# Side-chain swaps in a nanobody against a DUF1801 protein

The target was a DUF1801 domain-containing protein from a Chitinophagaceae bacterium, possibly just one domain of it: MPGNVDAYLFTLTDPQQIIANRLRLLLFELVPEIQEKLSFNIPFYHYFGMFCYINAIPDGIDLGFCRGKDLVEEFPHLESRNRAIVASVTLYSLTDIYEKEVRAMIVAAALWNEEAKKKKIPMVKKMKPLKESSR

The starting binder was a 116-residue nanobody (VHH): QVQLVESGGGLVQPRGSLRLSCAASGFTVSRTMISWYRQAPGKEREMVSTIFKTSKYKNYSDSVKGRFTISRDNAKNTVYLHMNSLKPEDTAVYYCNAVLGDDSPWGQGTQVTVSS

The predicted pose of the binder on its target:
């Protein structure tokens, strides 16, 4: 099992590896203060809270945004798939990064995470669990 | 074919106002996320303001909040940056940017100079 993001990315085969490496470069380019860590056995990114993750899928990559559900009206290729807060885009080639507007998604998600944190907007707006939510 | 042309810069006194324009051709501003950036000599380009595709969300850097306003005029296919209460620290070349595909198109920029 990989112990860090570099090791994780090294274990991937193409097209997963080339896509994931390019996404990593874009994240640091577009969000210079982003923090990277291996969590849940995949690369996770923090910027004003949980931000995004890179997950390998068959023949591609799923790039998930942790507040992404708030952005689905802005980006047609960003899909919530009935998740409470996450929305993600699936990428099968480097060309998909361009065609699915991934650079714009990253910028928008970063701006939104910062604004949501400053306005104290919770990631999960209402929870009715068996146990009471802590907010 | 996609082009962005900034205009409206100039020399202005402190506490003055300017309106910058970002005129688009080859695409419609009503369906595009547009950001304003600025770059002072010897400094990195920094984001100033962004207007999202639906205009439901507008963002401002802390340094310009309350003084600058971003807006869009669909009839003129133009995004504006309304700058009020200008300070010498606002002196920079201002760029608009439409985040489209692999390469974000950059315009030539427009110089804003706030004299002391």
């Amino acid at each position: 099992m990989p112990g860090n993001v570099d090791a994780y990315l090294f274990t991937l085969t193409d097209p997963q590896q080339i896509i994931a490496n390019r996404l990593r470069l874009l994240l640091f380019e577009l969000v210079p203060e982003i923090q990277e860590k291996l969590s849940f056995n995949i690369p996770f990114y923090h910027y004003f809270g949980m931000f995004c993750y890179i997950n390998a899928i068959p023949d591609g990559i799923d790039l998930g945004f942790c507040r992404g559900k708030d952005l689905v009206e802005e980006f047609p290729h960003l899909e919530s798939r009935n998740r409470a807060i996450v929305a993600s885009v699936t990428l099968y080639s480097l060309t998909d990064i361009y065609e699915k507007e991934v650079r714009a998604m990253i910028v928008a998600a970063a701006l939104w995470n910062e604004e949501a944190k400053k306005k104290k907007i919770p990631m999960v707006k209402k929870m009715k669990p068996l146990k009471e939510s802590s907010r | 074919q996609v082009q962005l042309v900034e205009s409206g810069g100039g020399l202005v006194q402190p506490r003055g106002s300017l309106r910058l324009s970002c005129a688009a051709s080859g695409f419609t501003v009503s369906r595009t996320m547009i950001s304003w950036y600025r770059q002072a000599p010897g400094k990195e380009r920094e984001m100033v303001s962004t207007i999202f595709k639906t205009s439901k969300y507008k963002n401002y850097s802390d340094s310009v909040k309350g003084r600058f306003t971003i807006s869009r005029d669909n009839a003129k296919n133009t995004v504006y940056l309304h700058m009020n209460s200008l300070k010498p620290e606002d002196t920079a070349v201002y760029y608009c940017n439409a985040v489209l595909g692999d390469d974000s198109p950059w315009g030539q920029g427009t110089q804003v100079t706030v004299s002391s």

The site was a largely helical surface, where the target's Ala104, Val107, Ala108, Leu111 and Trp112 formed a hydrophobic patch flanked by acidic Glu73, Glu74 and Glu101. The nanobody approached it mainly through CDR2, with help from CDR1, CDR3 and the framework. Numbering runs sequentially along each chain, with no antibody scheme.

All structures and outcomes here were computed, and none was confirmed by experiment. Each mutant was made from the best design so far and compared with it.

## T54E and G101S

With T54E and G101S made, binding was likely to be poorer, and no reliable pose emerged. The binder's Thr54, in CDR2, had hydrogen-bonded to the target's Glu74 through both backbone and side chain. Glutamate there would probably repel that acid. Gly101, in CDR3, had only grazed the target, but its share of the loss could not be separated.

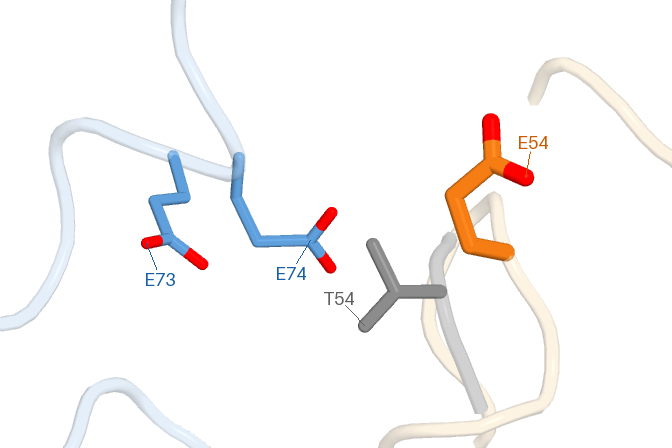
T54E near the target's Glu73 and Glu74, with the old side chain gray, the new one orange and target residues blue. Dashes in these pictures mark polar contacts in a single prediction; some don't hold up in repeat predictions, and the text doesn't count them.

## T50L, Y57I and N59L

The T50L, Y57I and N59L mutant, modelled with the target, was seemingly a weaker binder, with no settled placement. In CDR2, Thr50 had rested on the target's Leu111 and Tyr57 on its Trp112, while Asn59 skimmed Leu111 and Glu115. All the replacements were hydrophobic, so shape may have mattered more than greasiness.

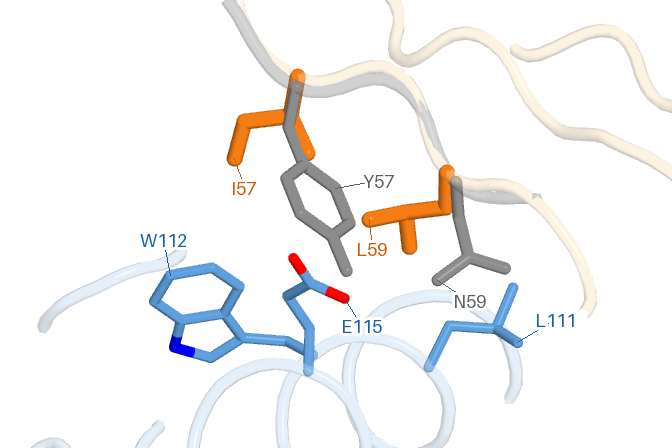
N59L and Y57I beside the target's Leu111, Trp112 and Glu115.

## T50A, T54F and G101D

Predicted binding after T50A, T54F and G101D deteriorated, leaving the complex uncertain. Alanine offered less surface to the target's Leu111, and phenylalanine had no hydroxyl for its Glu74. Aspartate also added charge and restricted the CDR3 backbone. Any of these could have contributed.

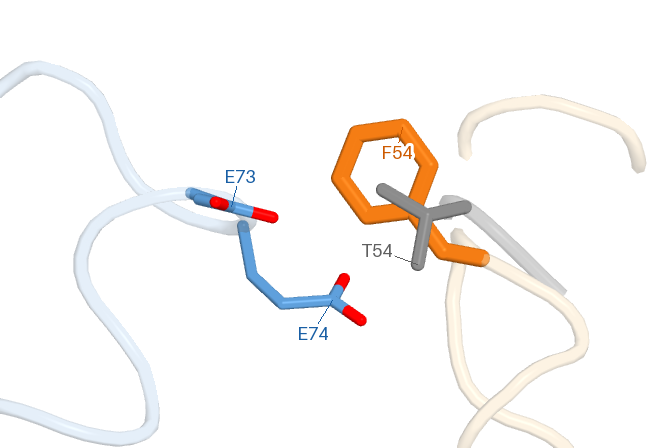
T54F beside the target's Glu73 and Glu74.

## M33L, T50V and S104N

Making M33L, T50V and S104N was expected to weaken binding, and the pose became unreliable. Met33, in CDR1, had lain across the target's Ala104, Val107 and Ala108, while the binder's Ser104 had no steady partner. Valine kept roughly the shape of Thr50 without its hydroxyl. The old contacts did not reveal which of these mild swaps mattered.

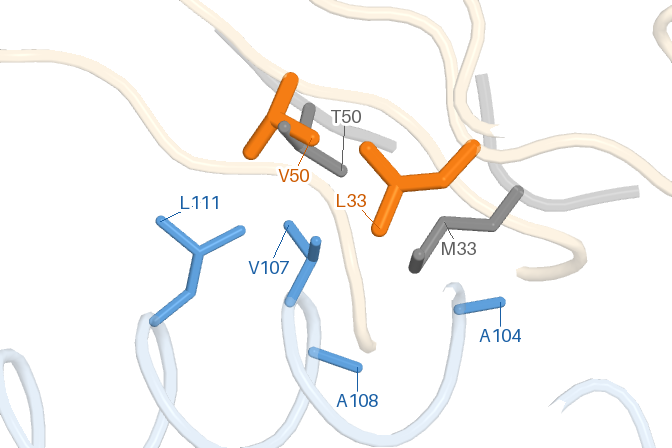
M33L and T50V with the target's Ala104, Val107, Ala108 and Leu111.

## K53Y, Y57L and V99Q

The modelled K53Y, Y57L and V99Q mutant appeared to bind more weakly and could not be placed convincingly. Lys53, in CDR2, had hydrogen-bonded to the target's Glu74 and formed a salt bridge with its Glu101, which tyrosine could not replace. The mutant also lost the Tyr57 ring and put a polar amide where CDR3's Val99 had touched the target's Ala104.

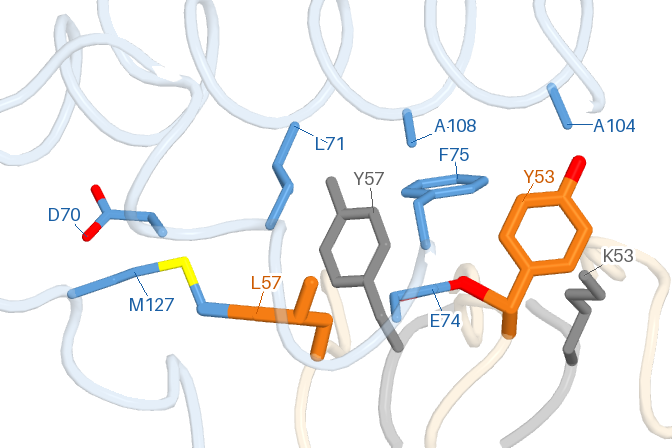
K53Y and Y57L among target residues including Leu71, Glu74, Phe75 and Ala108.

## F52A, Y57F and L100I

Computed binding fell after F52A, Y57F and L100I, with no dependable pose. Phe52, in CDR2, had covered the target's Glu74, Ala108 and Leu111. Alanine removed that ring while position 57 lost its hydroxyl, and Leu100 had made no lasting contact. The effects could not be disentangled.

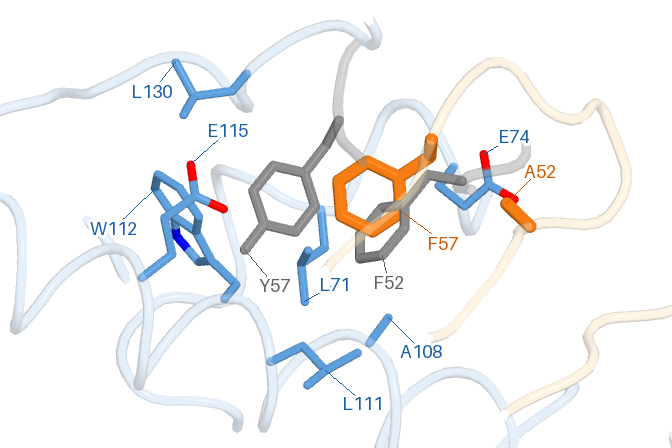
Y57F and F52A near the target's Glu74, Ala108, Leu111 and Trp112.

## M33I and K53A

With M33I and K53A, binding was likely to be worse, and the docking was again uncertain. Isoleucine put a stiffer, branched side chain against the target's hydrophobic patch, while alanine removed the charge that had paired with its Glu101. Both mutants lacking Lys53 had lost ground, suggesting that it mattered, although neither isolated it.

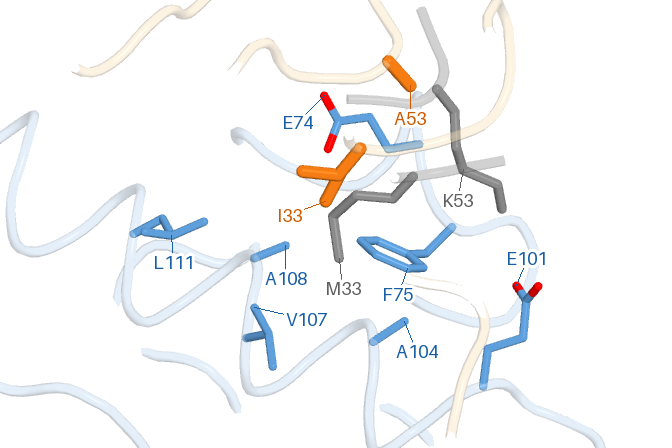
M33I and K53A with the target's Glu74, Glu101, Ala104, Val107 and Ala108.

## N59I and D102Y

The N59I and D102Y mutant was seemingly a far stronger binder in the model and became the best design so far. Asn59 had only skimmed the target's Leu111 and Glu115, whereas isoleucine packed against both. In CDR3, Tyr102 settled on the target's Tyr98, which aspartate had hardly reached.

Elsewhere, the binder's Lys53, Tyr57 and Val99 gained contact with the target's Phe75, Leu71 and Val107, respectively. Turning loose polar contacts into nonpolar packing plausibly seated the whole interface better, but neither swap could claim the credit alone.

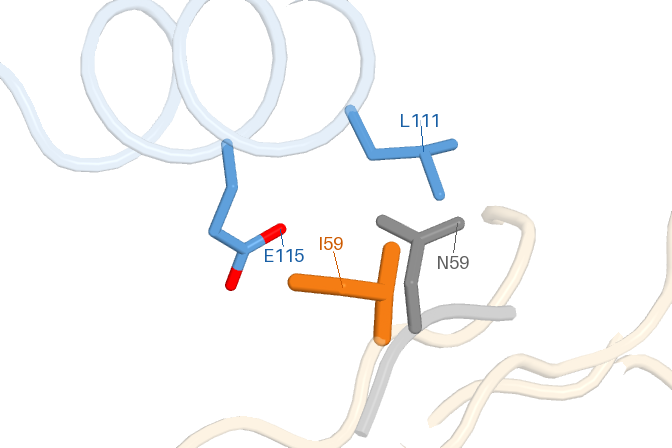
N59I beside the target's Leu111 and Glu115.

## F52V and T54E

Predicted binding after F52V and T54E deteriorated sharply, and no credible pose remained. Valine offered less surface than Phe52 to the target's Ala108 and Leu111. Glutamate again replaced a hydrogen-bond donor to the target's Glu74 with a like charge, making it a reasonable suspect.

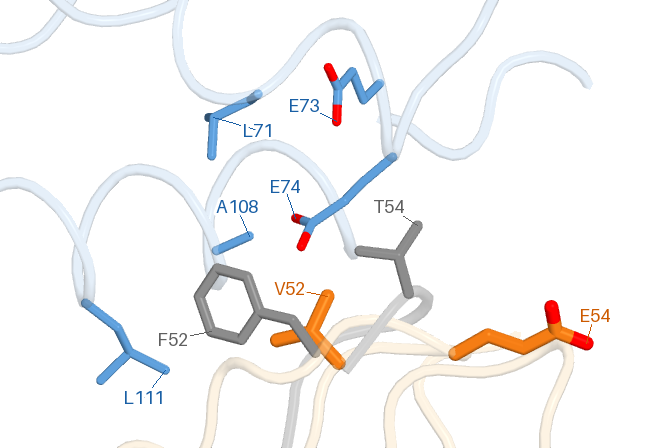
F52V and T54E near the target's Glu73, Glu74, Ala108 and Leu111.

## R31Q, F52Y and D103N

With R31Q, F52Y and D103N, binding was likely to be comparable, so none was kept. Tyr52 hydrogen-bonded to the target's backbone at Ala108 and Trp112 and reached its Leu71, but left its Leu111. The binder's Tyr57 also came off Trp112.

In CDR3, Asn103 gave up both a salt bridge to the target's Arg103 and an unfavorable approach to its Glu29. CDR1's position 31 lost a faint touch on the target's Glu73. Gains and losses may have cancelled.

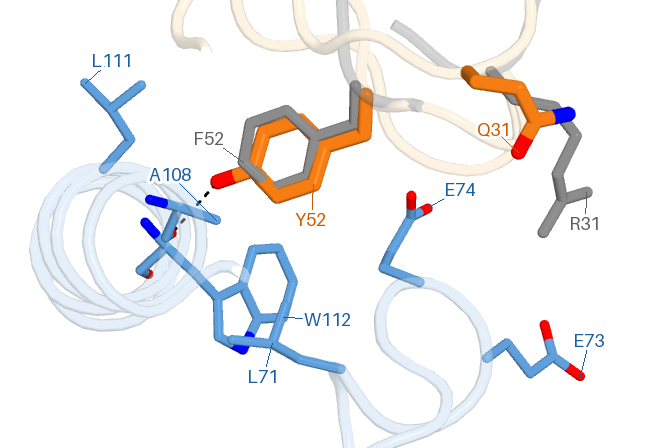
F52Y and R31Q with target residues including Leu71, Glu73, Ala108 and Trp112.

## F52G and D103S

The F52G and D103S mutant, modelled in complex, was seemingly a stronger binder and became the best design so far. Gly52 merely brushed the target's Glu74, and Ser103 shed both the salt bridge to its Arg103 and the repulsion from its Glu29.

The binder's Tyr57 left the target's Trp112 and Asp70 and packed on its Glu74, while framework Met47 gained contact with the target's Leu111. Glycine may have let CDR2 resettle. Alanine and valine at 52 had fared badly, but alongside different swaps, so smaller was not necessarily better.

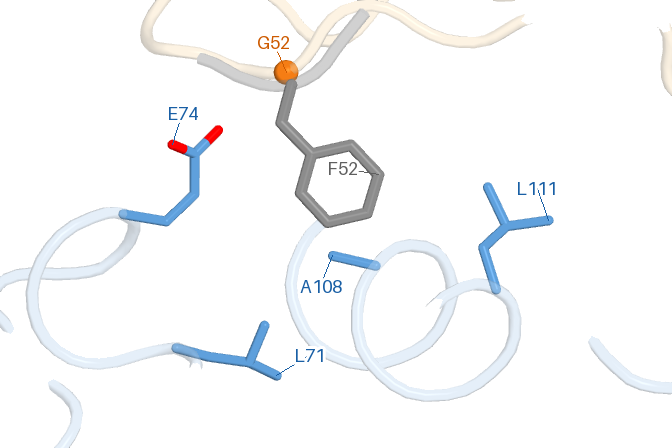
F52G near the target's Leu71, Glu74, Ala108 and Leu111.

## T54V and S103P

Computed binding dropped steeply after T54V and S103P. Val54 kept the packing and backbone hydrogen bond to the target's Glu74 but lost the side-chain bond, pointing to a role for threonine's hydroxyl. Pro103 pressed on the target's Arg103, while the binder's Val99 and Ser104 lost their contacts with that arginine. Proline may therefore have distorted CDR3 as well.

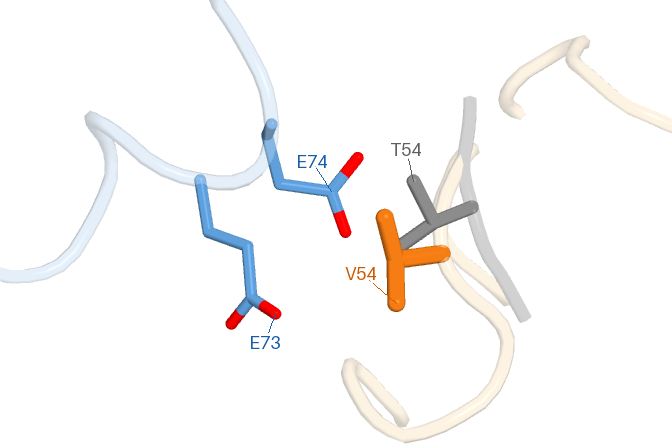
T54V beside the target's Glu73 and Glu74.

## M33L, S55G and K58I

Making M33L, S55G and K58I was expected to strengthen binding, and this became the best design so far. Leu33 stayed on the target's Ala108 but left its Val107. CDR2 positions 55 and 58 had no steady contact before or after, while the binder's Lys53 shifted its packing from the target's Phe75 and Glu101 to Glu74.

These contacts did not clearly explain the gain. M33L had also appeared in a poorer mutant, so context evidently mattered.

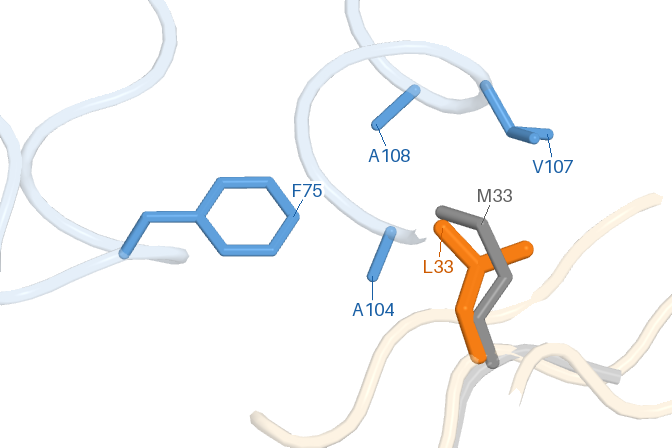
M33L with the target's Phe75, Ala104, Val107 and Ala108.

## V99I and Y102E

The modelled V99I and Y102E mutant was seemingly no different as a binder and was set aside. Ile99 covered the target's Arg103, Ala104 and Val107 as valine had, and the binder's Leu33 regained Val107. Glu102 still lay against the target's Tyr98, suggesting that a long side chain could serve there without a ring.

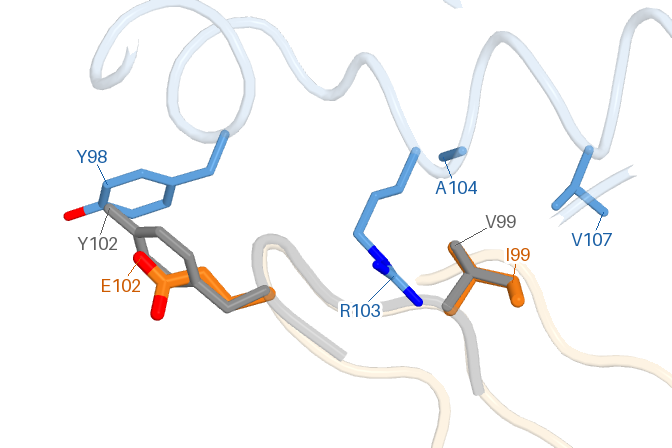
V99I and Y102E with the target's Tyr98, Arg103, Ala104 and Val107.

## V99A, L100I and S103G

Predicted binding after V99A, L100I and S103G declined. Ala99 still reached the target's Ala104 but lost its Arg103 and Val107, probably leaving that patch underfilled. Binder positions 100 and 103 remained marginal contacts. The binder's Ser104 lost its hydrogen bond to the target's Arg103, and a new one from the Tyr102 backbone apparently did not compensate.

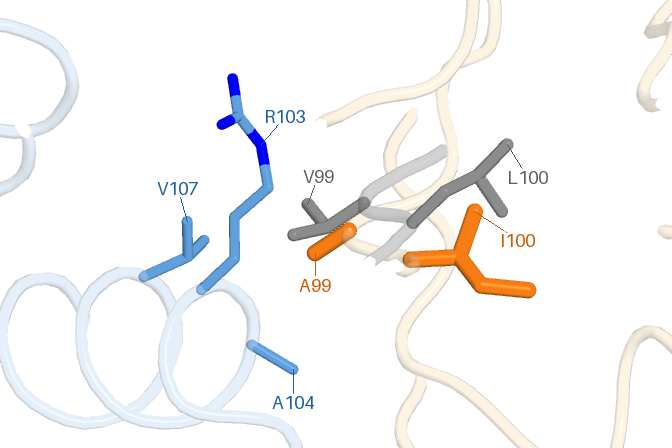
V99A and L100I near the target's Arg103, Ala104 and Val107.

## I59W and Y102W

With I59W and Y102W, binding was likely to be far poorer. Trp59 kept the isoleucine's packing, reached the target's Ala108 and hydrogen-bonded to its Glu115, while Trp102 spread from the target's Tyr98 to Thr95. However, the binder's Tyr57 lost both its packing and its hydrogen bond at Ala108. The bulky Trp59 may have displaced a more useful neighbor.

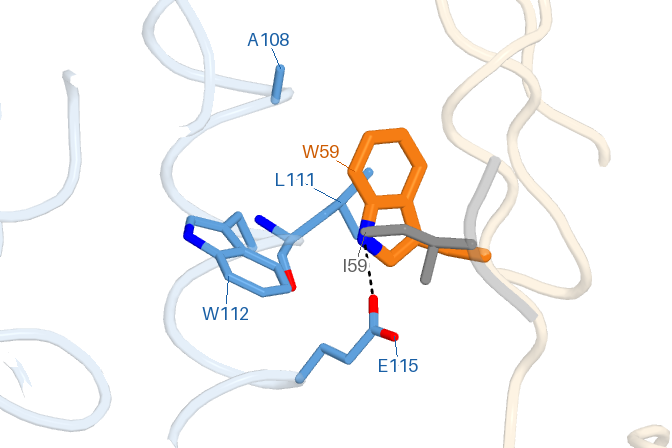
I59W with the target's Ala108, Leu111, Trp112 and Glu115.

## What this target wants from a binder

The best design overall carried M33L, F52G, S55G, K58I, N59I, D102Y and D103S. It had a confidently modelled interface and was predicted to bind far better than the start.

Its sequence was: QVQLVESGGGLVQPRGSLRLSCAASGFTVSRTLISWYRQAPGKEREMVSTIGKTGKYIIYSDSVKGRFTISRDNAKNTVYLHMNSLKPEDTAVYYCNAVLGYSSPWGQGTQVTVSS

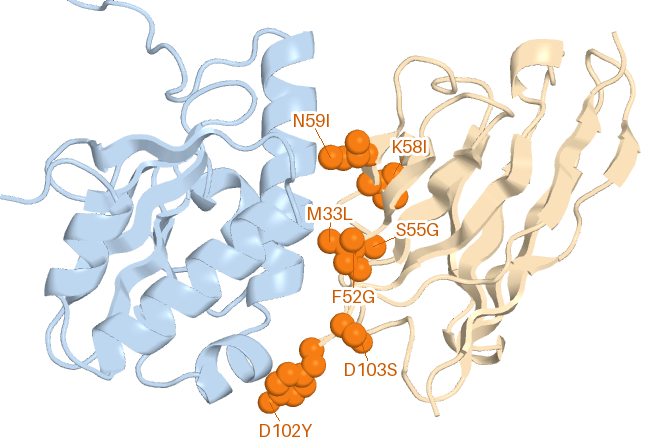
The final complex, with the target pale blue, the binder pale orange and side chains that differ from the start as orange spheres.

At the target's acidic edge, the predictions favored keeping the binder's Thr54 as a hydrogen-bond donor to Glu74 and Lys53 as a positive partner for Glu101. The binder's Lys56, never varied, paired with the target's Glu73.

Over the hydrophobic patch, they favored moderately sized side chains: binder Ile59, Thr50 and Met47 on Leu111, Leu33 on Ala108, and valine or isoleucine at 99 on Ala104 and Val107. The binder's Tyr57 supplied a ring and a hydrogen bond at Ala108, with glycine at 52 perhaps leaving it room. In CDR3, tyrosine or glutamate at 102 could cover the target's Tyr98, and serines at 103 and 104 suited the approach to its Arg103.

The predictions disfavored mutants that replaced binder Thr50, Lys53, Thr54 or Tyr57, shrank Val99, put proline at 103, or placed tryptophans at 59 and 102. Since every swap came with others, these were trends across combinations, and extra contacts alone did not assure better predicted binding.